Antibody variants against a bacterial HicA family toxin

The antibody Fv covered a surface of the target, a type II toxin-antitoxin system HicA family toxin, made up of helices, strands and their connecting loops. The heavy chain lay mainly over a helical patch with an aspartate, an arginine and a leucine in succession, while the light chain gathered around a strand arginine and the loop beyond it. All structures and binding outcomes described here were predicted by computer, and none was measured.

Target sequence: MTSADRTLAKMRQNPRDWRIDDLKAVADRLGIDWDHSGTSHCVFRHPGASHLSVPAHRPILPIYIRRFLALVDAVTKGAS

Starting design: VH: QVQLVQSGAEVKKPGASVKVSCKASGYNFLDHYIHWVRQAPGQGLEWMGRIIPFLGLAKYAPRLQDRVTMTRDTSTSTVYMELSSLRSEDTAVYYCARAGKLSLAYWGQGTTVTVSS VL: DVVMTQSPLSLPVTLGQPASISCKSSQSLTDDDGVAYLNWFQQRPGQSPRRLIYWGSKLDSGVPDRFSGSGSGTDFTLKISRVEAEDVGVYYCMQVYTITSTFGQGTRLEIK

Predicted starting complex, target first:
């Protein structure tokens, strides 16, 4: 039971009011590479999954939280 | 400083198992994948698999899937690779490597495993 | 499995001259936004491998800028603009596009 598990559960319950640093922290835990060298978008990449570009402007729109959770599901489901 | 320190050399008989450890330091152990790569004498690198320390989940190269197991101990920041049913062709140096920017930025020192009758 | 094929397998080079190593994959390693999921490694004699290039063309920290990576799709190249004595070793490409990664067979660089 970790802080990343709690964060993912909260994101699934409510996709509102998240920041890009929340996504980066989860990504680090799951080995999802991210690139935020530009200021407007953060791009998440993982082998075997399509990349995801997220506008970093806060708060992150719920549609991007749902897309990020879909990436997490692909990573954790494909890893098993 | 990121460091991956592996266990010492092993000599095994055919049919036995070997378990190599890789202790990570200098970063948050749960934040990065650990990969295992081996190299037989005079040969190239062979990717064996990787583990997600946060989840304890591994994915293996199809050729080795039936014989390899990767695990971790979060309390000691250590990953393990176990290879069973050893054969002479498993004689190799075994490396652990931490992923960074897609894969394999930091490497352990290698562990020599010799399988001989 | 994605097959990675390197050429040449042995590359004798004169000091100070350029060197070029080819890596071809059995499927595209390039994402829709042009990013290549390909790494290059150097292994000096008796040492662990070290990463030189990631994401197809990005130079890893501490790697001299005489090394460069290029290519897209299924064709990738590692170049050394001026070979130095310390460049002796074996060079590997590695695809990281699929969950199960694969290495090329290696290219041995020797000074002639």
């Amino acid at each position: 039971m970790t802080s990343a598990d709690r964060t993912l559960a909260k994101m699934r319950q409510n996709p509102r009011d998240w920041r890009i640093d929340d996504l980066k922290a989860v990504a680090d835990r799951l080995g999802i590479d991210w690139d935020h060298s530009g200021t407007s978008h953060c791009v998440f990449r993982h082998p075997g999954a399509s990349h995801l570009s997220v506008p970093a402007h806060r708060p992150i729109l719920p549609i991007y939280i749902r897309r990020f959770l879909a990436l997490v599901d692909a990573v954790t489901k494909g890893a098993s | 400083q990121v460091q991956l320190v592996q266990s010492g050399a092993e000599v095994k008989k055919p049919g036995a198992s070997v378990k190599v450890s890789c202790k990570a330091s200098g970063y948050n152990f749960l934040d990065h994948y650990i990969h295992w790569v081996r190299q037989a004498p005079g040969q190239g690198l062979e990717w064996m698999g990787r583990i997600i320390p946060f989840l304890g989940l591994a994915k293996y190269a199809p050729r080795l899937q039936d014989r390899v197991t990767m695990t971790r101990d979060t309390s000691t920041s250590t990953v393990y690779m176990e290879l069973s049913s050893l054969r002479s062709e498993d004689t190799a140096v075994y490396y652990c490597a931490r992923a960074g920017k897609l894969s394999l930025a930091y490497w352990g020192q290698g562990t020599t495993v010799t399988v001989s009758s | 499995d994605v097959v990675m094929t390197q050429s040449p397998l042995s590359l004798p080079v004169t000091l100070g001259q350029p060197a070029s190593i080819s890596c071809k994959s059995s499927q595209s390693l390039t994402d829709d936004d042009g990013v290549a999921y390909l790494n290059w490694f150097q292994q000096r004699p008796g040492q662990s491998p070290r990463r030189l290039i990631y994401w197809g063309s990005k130079l890893d920290s501490g790697v001299p800028d005489r090394f460069s990576g290029s290519g897209s799709g299924t064709d990738f190249t590692l170049k050394i603009s001026r070979v130095e004595a310390e460049d002796v070793g074996v060079y590997y490409c590695m695809q990281v596009y699929t969950i199960t990664s694969t290495f090329g067979q290696g290219t041995r660089l020797e000074i002639k």

Residues are numbered sequentially along each chain, and those marked heavy or light belong to the antibody. Each variant was made from and compared with the working design, the best obtained up to that point.

The first variant carried glutamate in place of heavy Leu102, a CDR-H3 residue that rested against target Asp33 and made a backbone hydrogen bond to it. Predicted binding was greatly reduced, and the complex could not be modelled reliably. A carboxylate next to Asp33 probably brought repulsion where leucine had supplied a nonpolar contact.

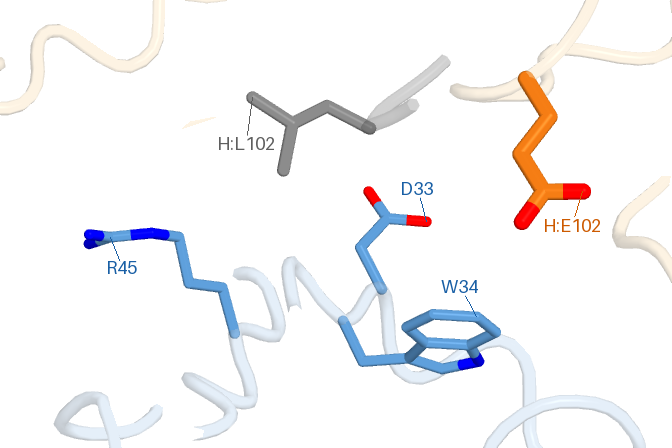
Glutamate (orange) in place of heavy Leu102 (gray), overlaid on the earlier design's pose, with target Asp33, Trp34 and Arg45 in blue. Each close-up shows one of several predicted models, with close polar atoms joined by dashes; the text follows the consensus of the predictions, so the two can differ.

Tryptophan was tried in place of light Tyr37, which lay against target Arg45 from CDR-L1 and hydrogen bonded to it. The variant scored below the working design and gave no dependable structure. The larger ring may have fitted poorly beside the arginine, and it lacked the tyrosine hydroxyl.

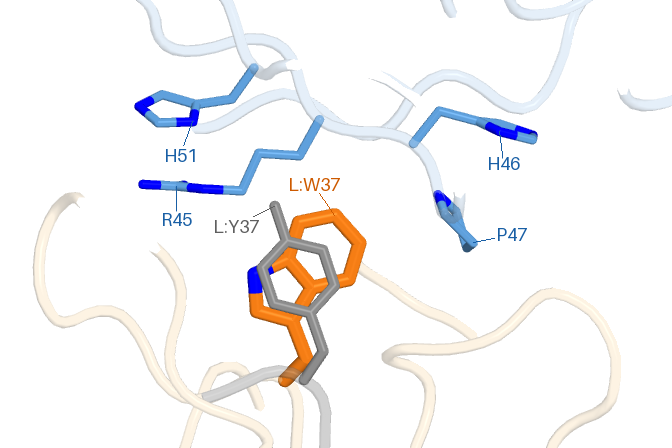
Tryptophan in place of light Tyr37, with target Arg45, His46, Pro47 and His51.

In CDR-H1, glutamine was put in place of heavy His32, which only grazed target Asp28. Predicted binding was improved, and this variant became the working design. Gln32 formed a hydrogen bond with Asp28 through the two backbones, and heavy Lys101 gained one to the backbone of target Trp34. Since neither involved the glutamine side chain, the benefit was probably indirect, arising from how the loops settled.

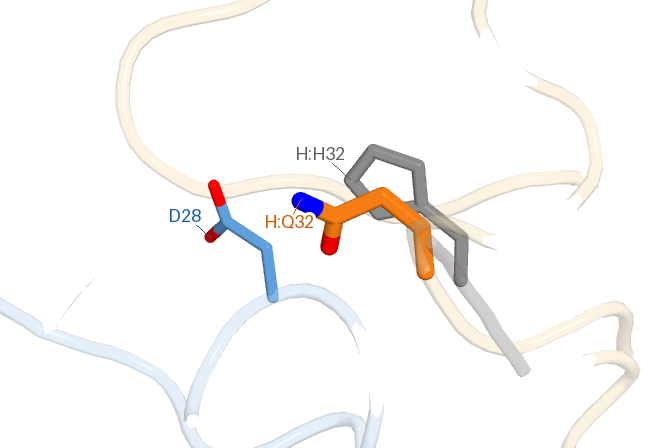
Glutamine in place of heavy His32, with target Asp28.

Leucine in place of light Tyr37 changed the residue whose ring and hydroxyl met target Arg45. Predicted binding was reduced. Leucine scarcely reached the arginine, and light Asp31 lost its contacts with target His51, although light Asp33 gained a hydrogen bond there. A shorter, nonpolar side chain apparently could not hold the arginine as tyrosine had.

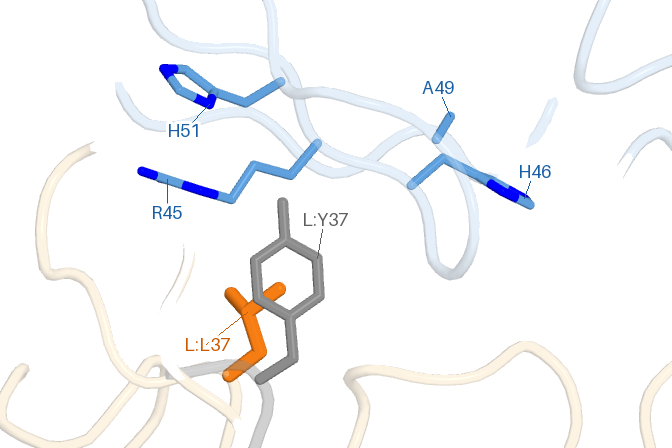
Leucine in place of light Tyr37, with target Arg45, His46, Ala49 and His51.

The next variant had glutamine in place of heavy Phe54, whose ring in CDR-H2 touched target Thr2, Ala4, Arg29 and Leu30. It scored below the working design. Glutamine kept most of these neighbours and hydrogen bonded to Thr2, but it lost Leu30, and the bond from heavy Lys101 to target Trp34 disappeared. The new polar contact seemed a poor exchange for a broad aromatic surface.

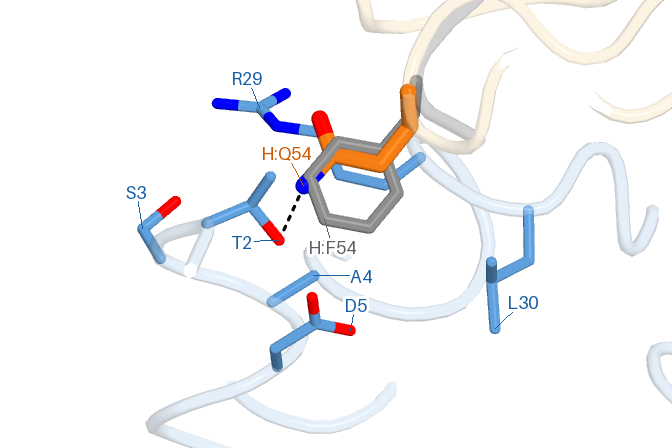
Glutamine in place of heavy Phe54, with target Thr2, Ala4, Arg29 and Leu30 among the residues drawn.

Tryptophan was introduced in place of the adjacent heavy Leu55, which leaned on target Leu30. Predicted binding was reduced. The indole also reached target Asp5, Leu8 and Thr76, but heavy Phe54 lost contact with Leu30 and heavy Gln32 lost its backbone bond to target Asp28. The added bulk probably gained its contacts by displacing neighbouring ones.

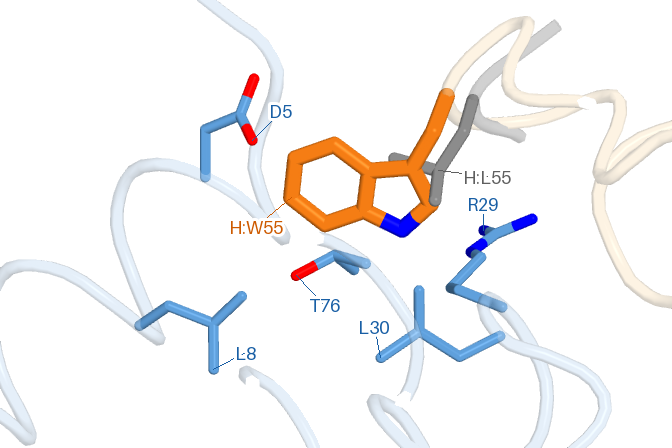
Tryptophan in place of heavy Leu55, with target Asp5, Leu8, Arg29, Leu30 and Thr76.

In CDR-L1, asparagine was tested in place of light Asp33, which formed a salt bridge with target Arg45 and touched His51. This variant scored far below the working design. Asparagine stayed against His51 and hydrogen bonded to it, but the salt bridge was gone and light Asp31 no longer met that histidine. Because aspartate and asparagine are nearly the same size, the lost charge was the likely cause.

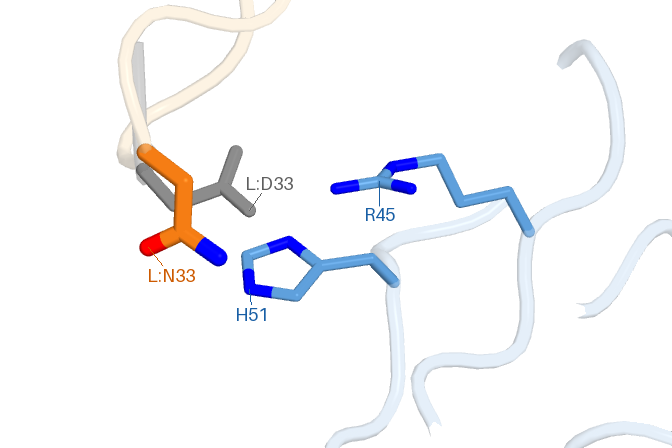
Asparagine in place of light Asp33, with target Arg45 and His51.

Tryptophan in place of light Asp33 put a large aromatic group at the same contact with target Arg45 and His51. Predicted binding was greatly reduced, and no trustworthy arrangement of the complex emerged. Crowding may have compounded the loss of charge.

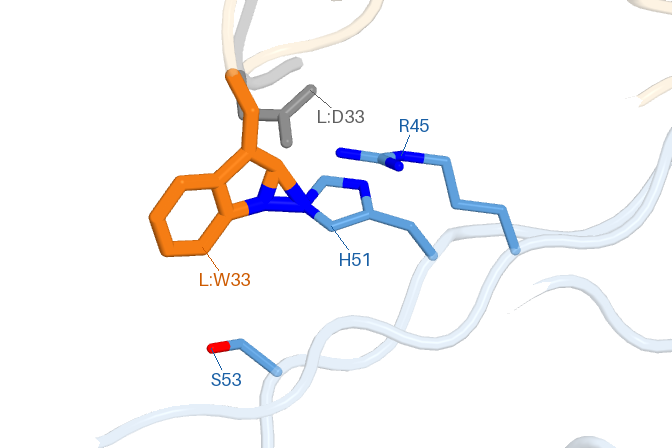
Tryptophan in place of light Asp33, with target Arg45, His51 and Ser53.

Alanine in place of light Asp33 shortened this partner of target Arg45 and His51 to a methyl group. The variant scored below the working design. Alanine made only marginal contact with either residue, and light Asp31 lost part of its hold on His51. This again suggested a need for the carboxylate, although the contacts did not clearly explain why alanine cost less than asparagine.

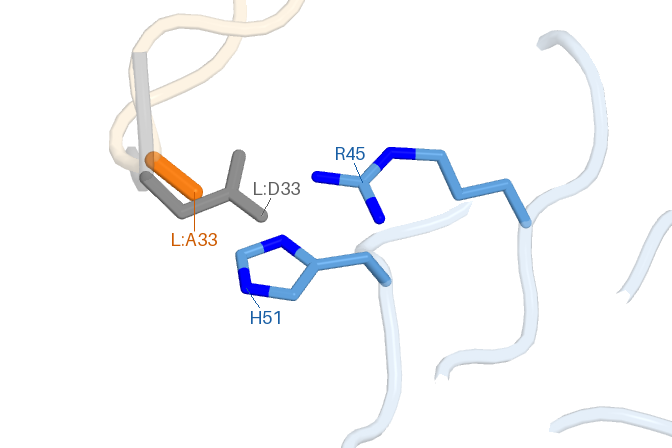
Alanine in place of light Asp33, with target Arg45 and His51.

Glutamine in place of light Tyr37 set a flexible amide where the ring had flanked and hydrogen bonded to target Arg45. Predicted binding was reduced. Glutamine hardly met the arginine, and light Asp31 lost its bond to the backbone of target His51. Polarity alone seemed insufficient without the reach and flat face of tyrosine.

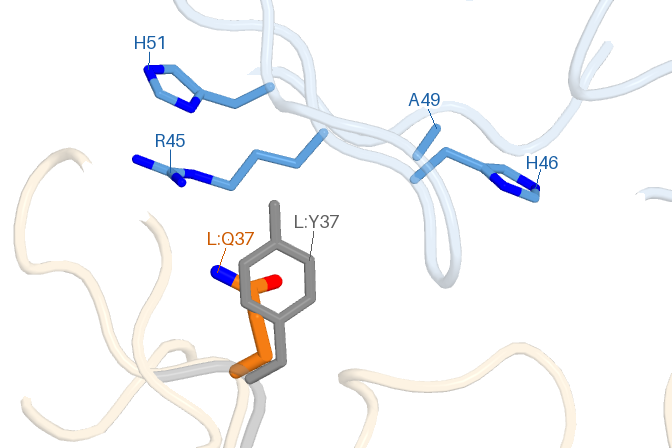
Glutamine in place of light Tyr37, with target Arg45, His46, Ala49 and His51.

Glutamate was put in place of heavy Tyr33 in CDR-H1. The tyrosine had covered target Leu30, Gly31 and His46, with hydrogen bonds to His46 and the Leu30 backbone. The variant scored above the working design and replaced it, with heavy Gln32 retained. Glu33 kept only the bond to His46, but heavy Phe54 now touched target Asp5, heavy Leu57 reached target Thr76, and light Asp33 hydrogen bonded to target His51. The bonds from heavy Lys101 and light Asp31 to the target backbone were lost, as was the contact of light Trp55 with target Asp35. A carboxylate may have suited the histidine better, or removing the ring may have let CDR-H2 settle closer.

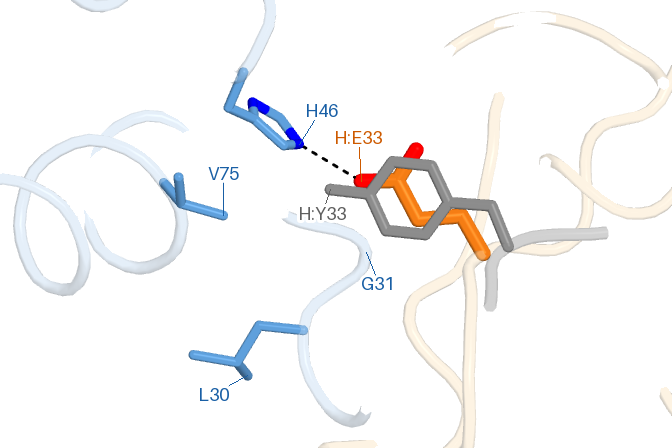
Glutamate in place of heavy Tyr33, with target Leu30, Gly31, His46 and Val75.

Glutamate was then tried in place of light Tyr37, still the aromatic hydrogen-bonding partner of target Arg45. Predicted binding was reduced. Glu37 formed a salt bridge with the arginine, and light Asp31 and Trp55 recovered their lost contacts, while heavy Leu102 parted from target Pro47. With light Asp31 and Asp33 already paired to Arg45, another acid probably offered less than the ring it replaced.

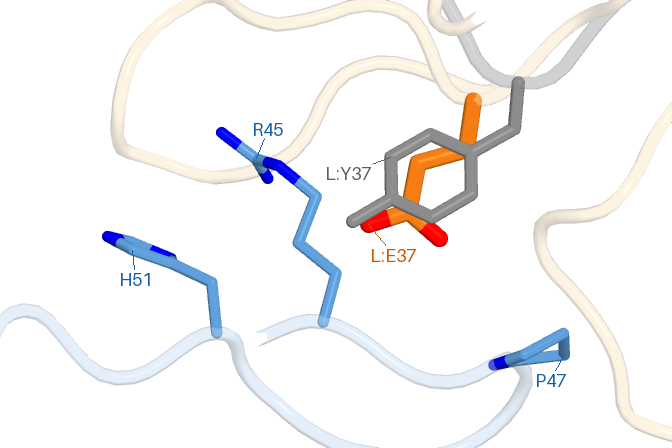
Glutamate in place of light Tyr37, with target Arg45, Pro47 and His51.

Another variant carried proline in place of heavy Asp31, which formed a salt bridge with target Arg29 while lying against the similarly charged target Asp28. It scored far below the working design, and its placement on the target was uncertain. Proline removed the charge and may also have distorted the CDR-H1 backbone beside heavy Gln32.

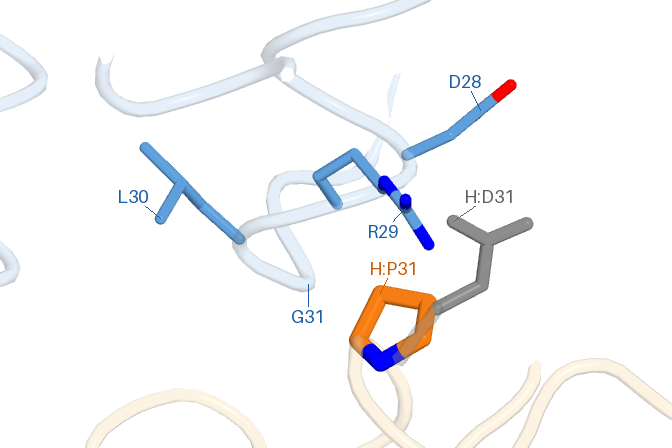
Proline in place of heavy Asp31, with target Asp28, Arg29, Leu30 and Gly31.

Lysine in place of heavy Asp31 reversed the charge facing target Asp28 and Arg29. Predicted binding was reduced. Lysine made a salt bridge with Asp28 instead of Arg29, and heavy Phe54 lost contact with target Asp5. Pairing with the arginine appeared to be worth more, even at the price of a nearby like charge.

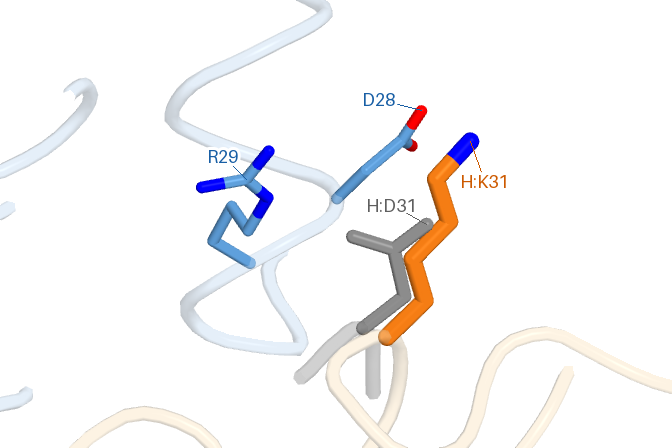
Lysine in place of heavy Asp31, with target Asp28 and Arg29.

Arginine was tested in place of heavy Glu33, which hydrogen bonded to target His46. The variant scored below the working design. Arginine also bonded to His46 and lay against it, so the contacts alone did not account for the result. Its positive charge or greater length may have suited this site less well.

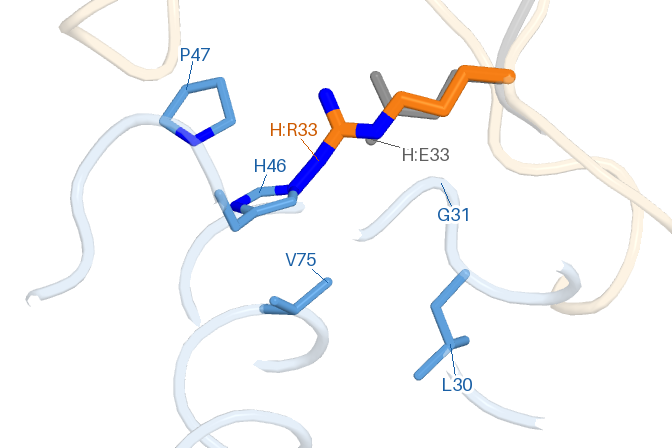
Arginine in place of heavy Glu33, with target Leu30, Gly31, His46, Pro47 and Val75.

In CDR-L3, glutamine was introduced in place of light Thr98, which only brushed target Pro47 and Gly48. Predicted binding was essentially unchanged, and the substitution was not kept. Glutamine remained just as peripheral, although light Ile99 gained contact with Pro47. Neither side chain seemed to contribute much at this position.

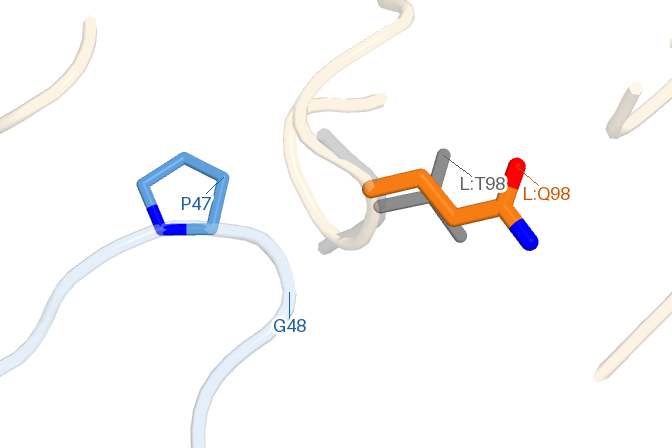
Glutamine in place of light Thr98, with target Pro47 and Gly48.

Lysine was put in place of heavy Gly100, a CDR-H3 residue with no persistent contact with the target. Predicted binding was improved, and the variant became the working design. Lys100 made no lasting contact either, but the neighbouring heavy Lys101 came to rest against target Asp33, while light Asp31 no longer lay against target His51. Replacing a flexible glycine may have steadied the loop, or the added positive charge may have favored its approach to the target aspartate.

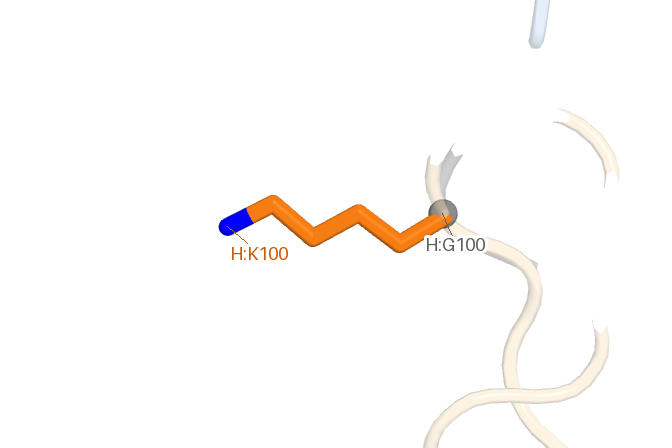
Lysine in place of heavy Gly100, with no target residue near enough to be drawn.

The best design overall combined glutamine in place of heavy His32, glutamate in place of heavy Tyr33 and lysine in place of heavy Gly100, with the light chain unaltered. It scored far above the starting design, and its interface was predicted with confidence.

Final design: VH: QVQLVQSGAEVKKPGASVKVSCKASGYNFLDQEIHWVRQAPGQGLEWMGRIIPFLGLAKYAPRLQDRVTMTRDTSTSTVYMELSSLRSEDTAVYYCARAKKLSLAYWGQGTTVTVSS VL: DVVMTQSPLSLPVTLGQPASISCKSSQSLTDDDGVAYLNWFQQRPGQSPRRLIYWGSKLDSGVPDRFSGSGSGTDFTLKISRVEAEDVGVYYCMQVYTITSTFGQGTRLEIK

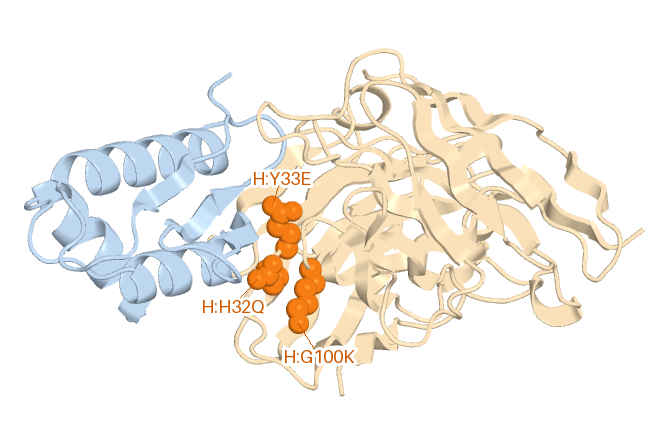
The final complex, with the target in pale blue, the antibody in pale orange and the side chains that differ from the start as orange spheres.

Taken together, the predictions favored a binder that surrounded target Arg45 with both acids and aromatic rings. Light Asp31 and Asp33 supplied the salt bridges, while light Tyr37 and Trp55 lay alongside the arginine. Every replacement of light Asp33 or Tyr37 reduced predicted binding, even one that added a salt bridge. Over the helical patch, the preferred residues were an acid at heavy position 31 for target Arg29, an aromatic ring at heavy 54 and a moderately sized nonpolar side chain at heavy 55 for target Leu30. Glutamate at heavy 33 was the best partner tested for target His46.

The predictions also favored glutamine at heavy 32 and lysine at heavy 100, probably for indirect effects on their loops. In the final design, target Asp33 was met by a salt bridge from heavy Lys101 and by the nonpolar heavy Leu102. The changes to avoid were an acid at heavy 102, proline or a reversed charge at heavy 31, loss of the ring at heavy 54, added bulk at heavy 55 and removal of the charge at light 33.